# Substitutions in a nanobody against a Vigna TF-B3 domain-containing protein

The target, a TF-B3 domain-containing protein from Vigna: MRSNSNESQNFEGSSDNCFCYQECLIHENDHNASYSPHLANYRNYVLYHSEERIEKKLTKSDVNVNLNRLLFNKKEVEKYFLPMLKAEDDIEEGVEVCAYDDDGNLYSLIFKKWANKYYVLNGEWKIVFENHKLQIDDMIKTWMFRHSKHTKLCLALEFEKIERQS

The starting nanobody, numbered sequentially rather than by an antibody scheme: QVKLQQSGGGLVQPGGSLRLSCAASESISGPFTMGWYRQAPGNQRELVATIGRLGITKYADSVKGRFTISRDNAKNTVYLQMNNLEPGDTAVYYCNLKLPRGIFDDDEYWGQGTQVTVSS

Every structure and outcome here is a model's prediction, not a laboratory measurement.

## Arg101 to His

This variant's engagement with the target likely fades. Arg101, in the binder's CDR3 loop, only grazes target Leu106, yet with His the model cannot place the binder reliably. So faint a contact does not explain the loss.

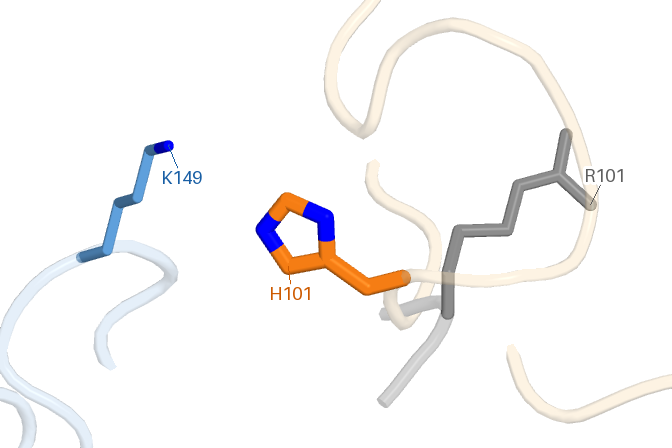
Arg101 to His near target Lys149, overlaid on the earlier pose, with the old side chain gray, the new one orange and target residues blue. Only one of the repeated predictions is pictured each time, with dashes for its possible hydrogen bonds; a bond that most other predictions lack is treated as absent in the text.

## Gly52 to His and Gly102 to Tyr

This pair is a large predicted regression from the incumbent. Gly52 in CDR2 brushes target Glu96, and Gly102 in CDR3 brushes target Tyr100 and Leu106. With rings at both positions, no convincing complex emerges, perhaps through crowding.

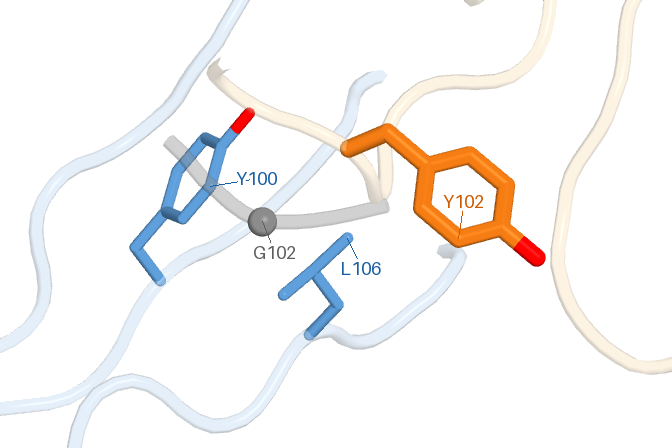
Gly102 to Tyr near target Tyr100 and Leu106, overlaid on the earlier pose.

## Gly52 to Leu and Gly102 to Tyr

This variant shows a large loss in computed affinity. Its placement is again uncertain, so an aliphatic side chain at 52 offers no rescue while Tyr102 is present.

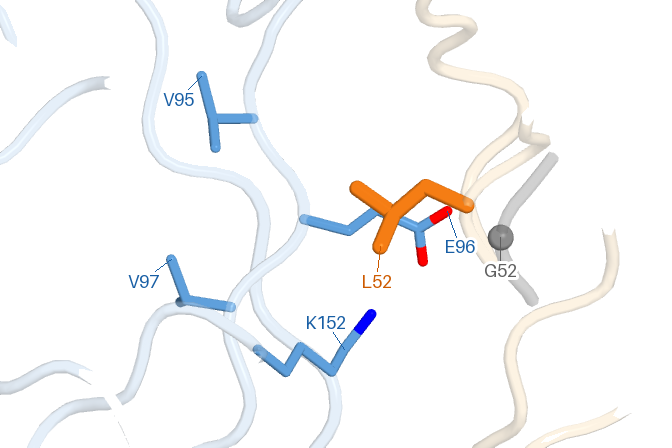
Gly52 to Leu near target Val95, Glu96, Val97 and Lys152, overlaid on the earlier pose.

## Gly52 to Met and Glu108 to Ile

One would expect this variant to bind more weakly than the incumbent. It finds no dependable pose. Glu108 in CDR3 has no lasting target contact to lose, which casts suspicion on Met52 without isolating it.

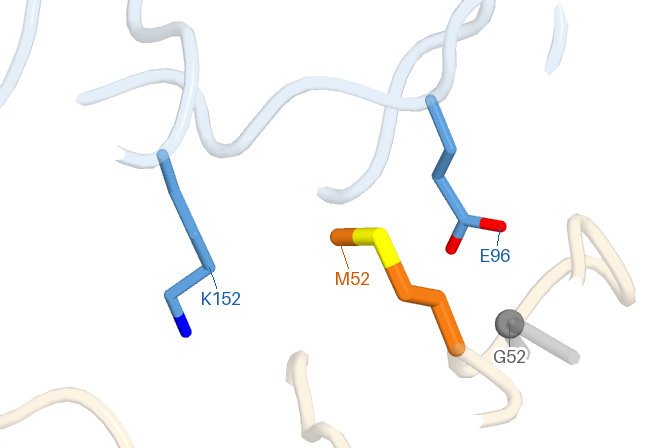
Gly52 to Met near target Glu96 and Lys152.

## Pro100 to Tyr

The model suggests that this substitution leaves affinity far higher, and the variant becomes the incumbent. Like Pro, Tyr at this CDR3 position rests against target Cys98 and His150, but it also reaches Lys152. Binder Thr33 loses its hydrogen bond to that lysine, while binder Pro31 gains contact with target Tyr107. The broader ring plausibly covers this patch better.

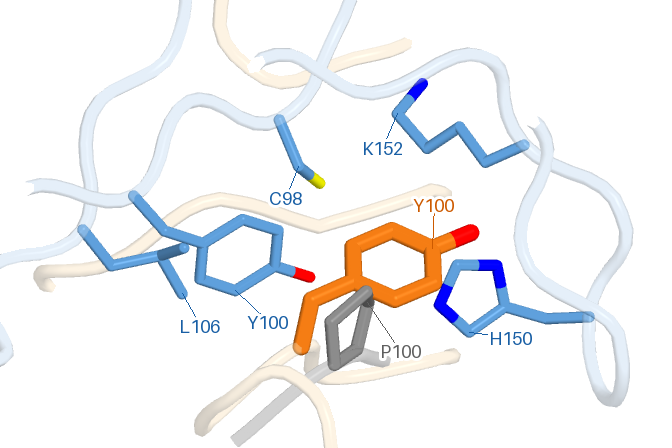
Pro100 to Tyr among target Cys98, Tyr100, Leu106, His150 and Lys152.

## Leu54 to Arg and Ile56 to Tyr

Engagement likely falls sharply. In the incumbent, these CDR2 residues flank target Glu96 and Ile110, with Leu54 also meeting target Ser108, Leu109 and Gly123. The variant cannot be placed with confidence, suggesting that added charge, bulk or both disrupt a close fit.

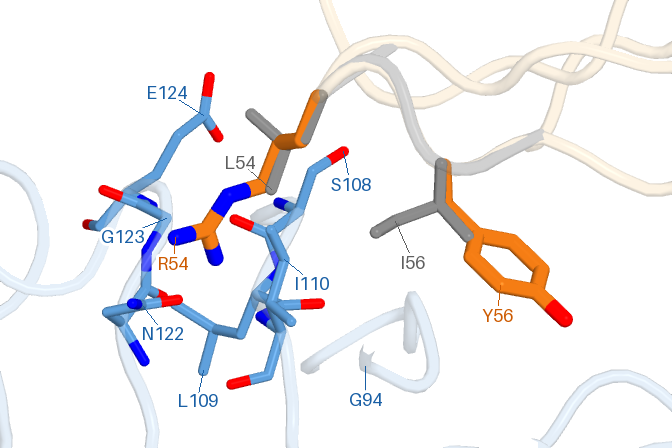
Leu54 to Arg and Ile56 to Tyr near target Gly94, Ser108, Ile110 and Gly123, overlaid on the earlier pose.

## Phe104 to Leu

The prediction is essentially no change from the incumbent, which stays. Both side chains lie against target Tyr42 and Tyr45, so this helical patch apparently does not need an aromatic partner at CDR3 position 104.

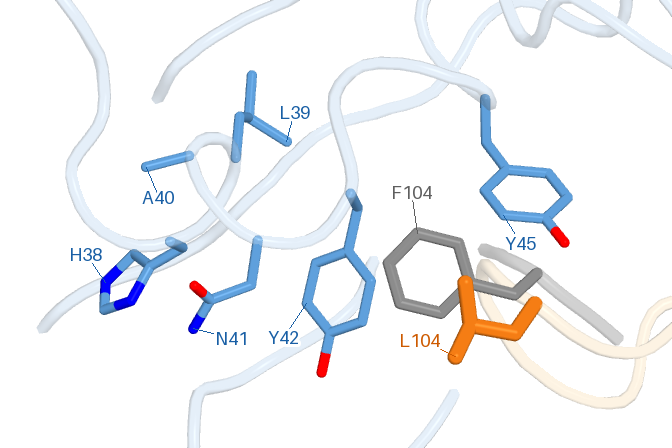
Phe104 to Leu near target Asn41, Tyr42 and Tyr45.

## Gly102 to Trp

This variant registers a loss in modelled affinity. Trp reaches target Leu39, Tyr42, Tyr100 and Phe145 and makes a backbone hydrogen bond to His147. However, binder Ile103 loses target Tyr100 and Phe145, and binder Pro31 loses target Tyr107. The large ring seems to displace a better-fitting neighbor.

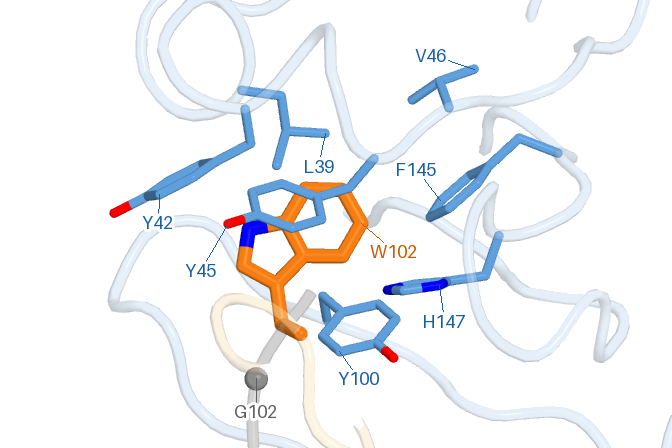
Gly102 to Trp among target Leu39, Tyr42, Tyr100, Phe145 and His147.

## Arg53 to Lys and Gly102 to Asn

One would expect tighter binding from this variant, the new incumbent. Lys53 in CDR2 keeps the backbone hydrogen bond to target Glu96 and the salt bridge to Glu124, shedding contact with Ser108. Asn102, like Gly, merely skims target Tyr100 and Leu106. The contacts do not explain the gain, and neither substitution can claim it alone.

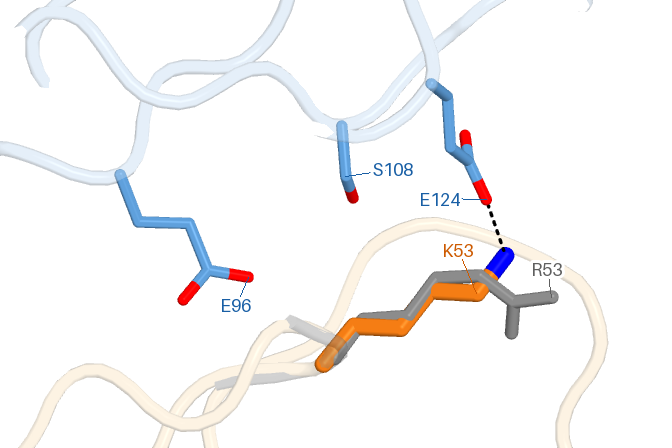
Arg53 to Lys near target Glu96, Ser108 and Glu124.

## Gly52 to Ser

The model puts affinity lower than before. Ser adds a hydrogen bond to target Glu96, but binder Lys53 and Ile56 lose their backbone hydrogen bonds to that residue. Even a small side chain may disturb the loop's fit, consistent with the earlier variants at 52.

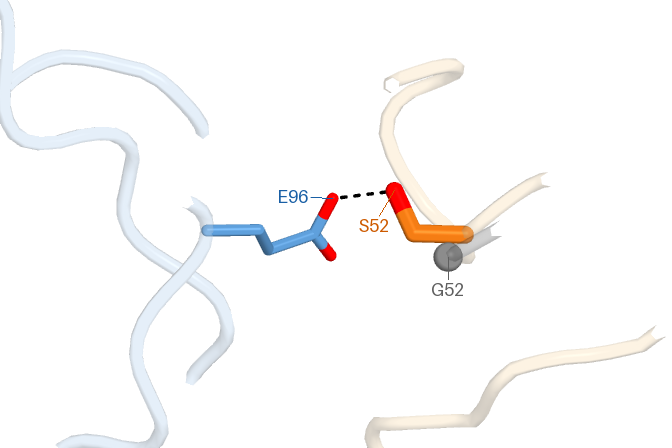
Gly52 to Ser beside target Glu96.

## Gly30 to Asn and Phe104 to Glu

Engagement likely intensifies, and both substitutions carry forward. Position 30 in CDR1 has no persistent target contact before or after, while Glu104 leans on target Tyr42 and Tyr45 just as Phe does. The source of the gain is unclear from these contacts.

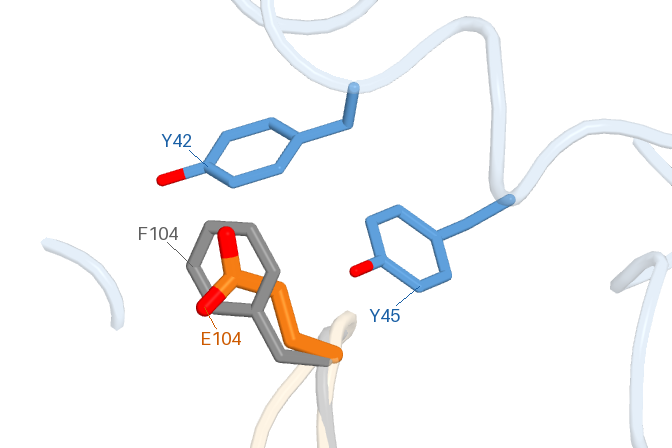
Phe104 to Glu beside target Tyr42 and Tyr45.

## Lys58 to Asn and Lys98 to Ile

This pair is a predicted step back from the incumbent. Lys58 in CDR2 forms salt bridges with target Glu88 and Asp89, whereas neutral Asn scarcely reaches Glu88. Lost charge pairing is a plausible cause, though binder position 98, off the interface in both designs, could act indirectly.

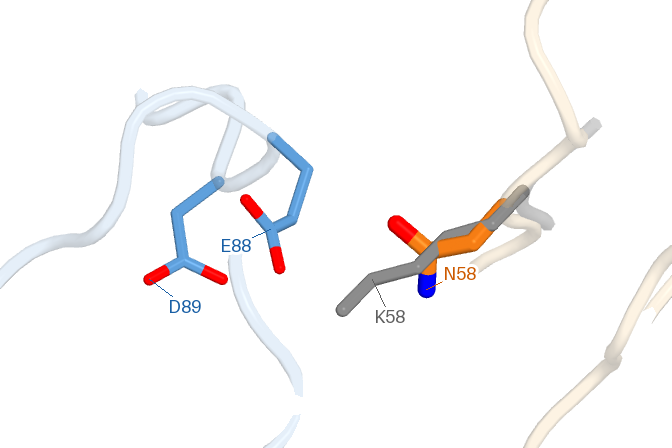
Lys58 to Asn near target Glu88 and Asp89.

## Leu54 to His and Tyr100 to Phe

Computed affinity drops steeply. His54 gains hydrogen bonds to target Ser108 but gives up Leu109, and binder Ile56 loses target Ile110. Phe100 retains the contacts with target Cys98, His150 and Lys152. Poorer hydrophobic packing in CDR2, the missing Tyr hydroxyl or both could be responsible.

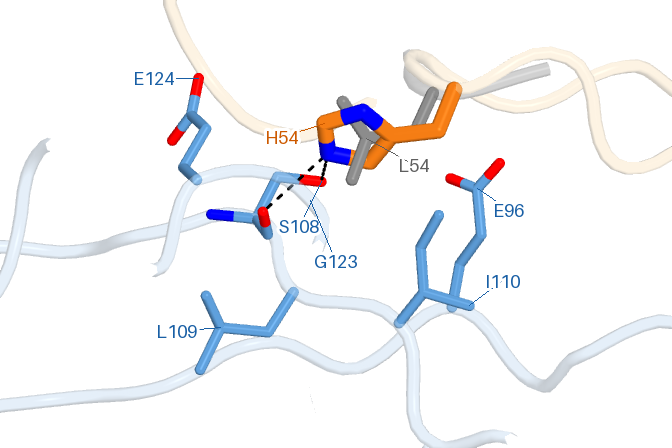
Leu54 to His among target Glu96, Ser108, Leu109, Ile110 and Gly123.

## Lys53 to Ile and Tyr100 to Phe

One would expect far weaker binding than the incumbent's. Ile53 cannot form the salt bridge to target Glu124, and binder Ile56 loses its backbone hydrogen bond to target Glu96. Phe100 again keeps its contacts, but it appears in both of these steep declines, so it cannot be assumed harmless.

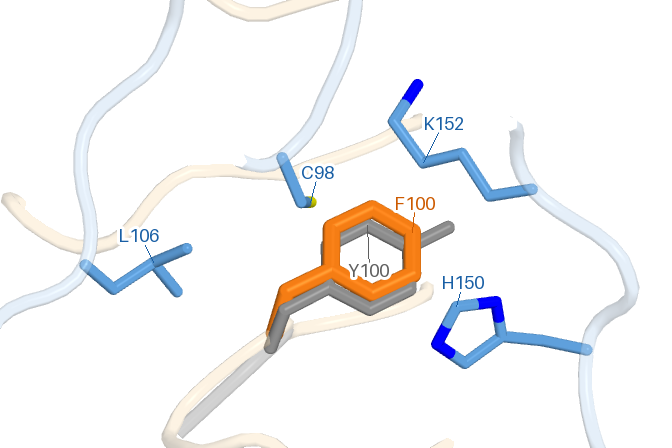
Tyr100 to Phe near target Cys98, Leu106, His150 and Lys152.

## Gly52 to Arg and Ile103 to His

The model suggests that this pair lowers affinity. Ile103 nestles against target Tyr42, Tyr100 and Phe145, with a backbone hydrogen bond to His147; the more polar His just grazes target Tyr45. Arg52 hydrogen bonds to the backbone of target Glu96 but brings positive charge near Lys152. Either change could hurt.

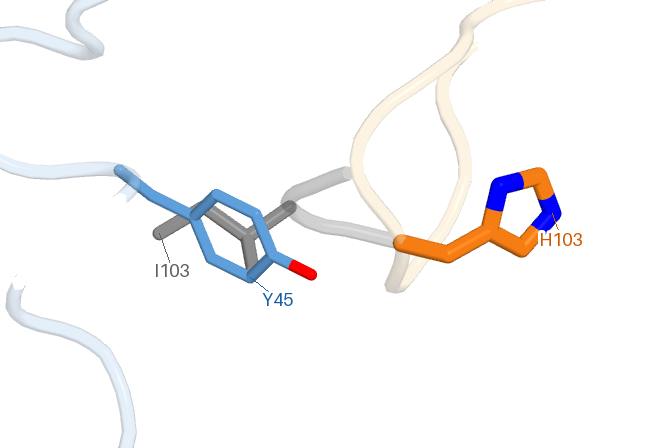
Ile103 to His near target Tyr45, with the old binder overlaid on the new pose.

## Lys58 to Glu and Ile103 to Met

Engagement likely remains about steady, and the incumbent stays. Met103 keeps the contacts of Ile and adds target Tyr45, while Glu58 abandons the salt bridges to target Glu88 and Asp89. The effects may cancel, or those bridges may matter less than the Asn58 variant implies.

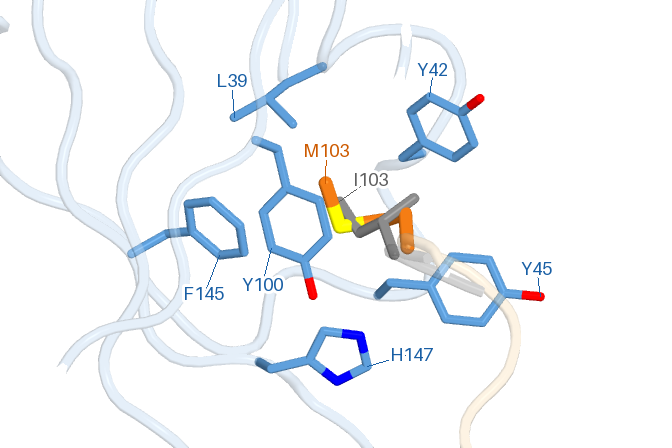
Ile103 to Met among target Tyr42, Tyr45, Tyr100, Phe145 and His147.

## Met34 to Val and Arg101 to Tyr

The prediction is a regression from the incumbent. Position 34 in CDR1 stays off the interface, and Tyr101, like Arg, only brushes target Leu106. Binder Pro31 loses target Tyr107, but the contacts otherwise offer little explanation.

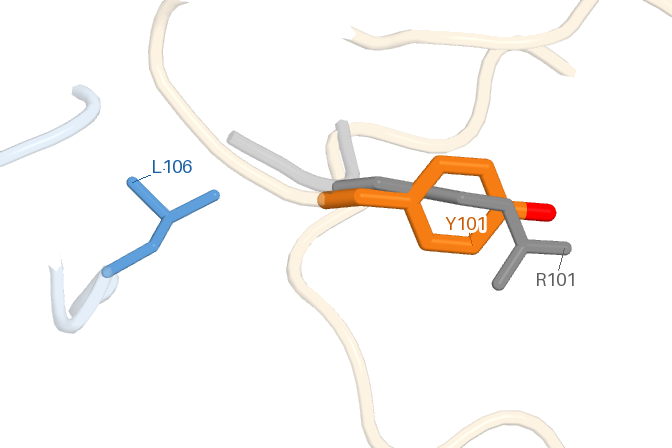
Arg101 to Tyr near target Leu106.

## The resulting design

The best design carries Gly30 to Asn, Arg53 to Lys, Pro100 to Tyr, Gly102 to Asn and Phe104 to Glu. It is predicted to bind far better than the start, with a confidently modelled interface.

Its sequence: QVKLQQSGGGLVQPGGSLRLSCAASESISNPFTMGWYRQAPGNQRELVATIGKLGITKYADSVKGRFTISRDNAKNTVYLQMNNLEPGDTAVYYCNLKLYRNIEDDDEYWGQGTQVTVSS

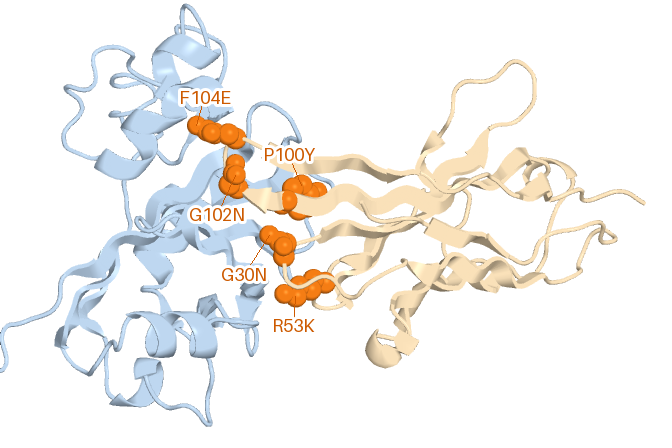
The whole final complex, with the target pale blue, the binder pale orange and side chains that differ from the start as orange spheres.

## What this target wants from a binder

In CDR3, the predictions favor Tyr at 100 against target Cys98, His150 and Lys152, the only gain traced to a single substitution. They also favor a hydrophobic residue at 103, Ile or possibly Met, among target Tyr42, Tyr100 and Phe145. Position 104 accepts Phe, Leu or Glu.

In CDR2, they favor a backbone that hydrogen bonds to target Glu96, a positive charge at 53 facing target Glu124, and aliphatic residues at 54 and 56 around target Ile110. Binder Lys58 pairs with target Glu88 and Asp89, though it may be dispensable. Binder Pro31 and Asp106 also make contact but are untested.

The predictions argue against replacing binder Gly52 or putting large rings at 102, and more tentatively against replacing Arg101. As Ser52 and Trp102 suggest, new contacts can be a poor trade when neighboring residues lose theirs.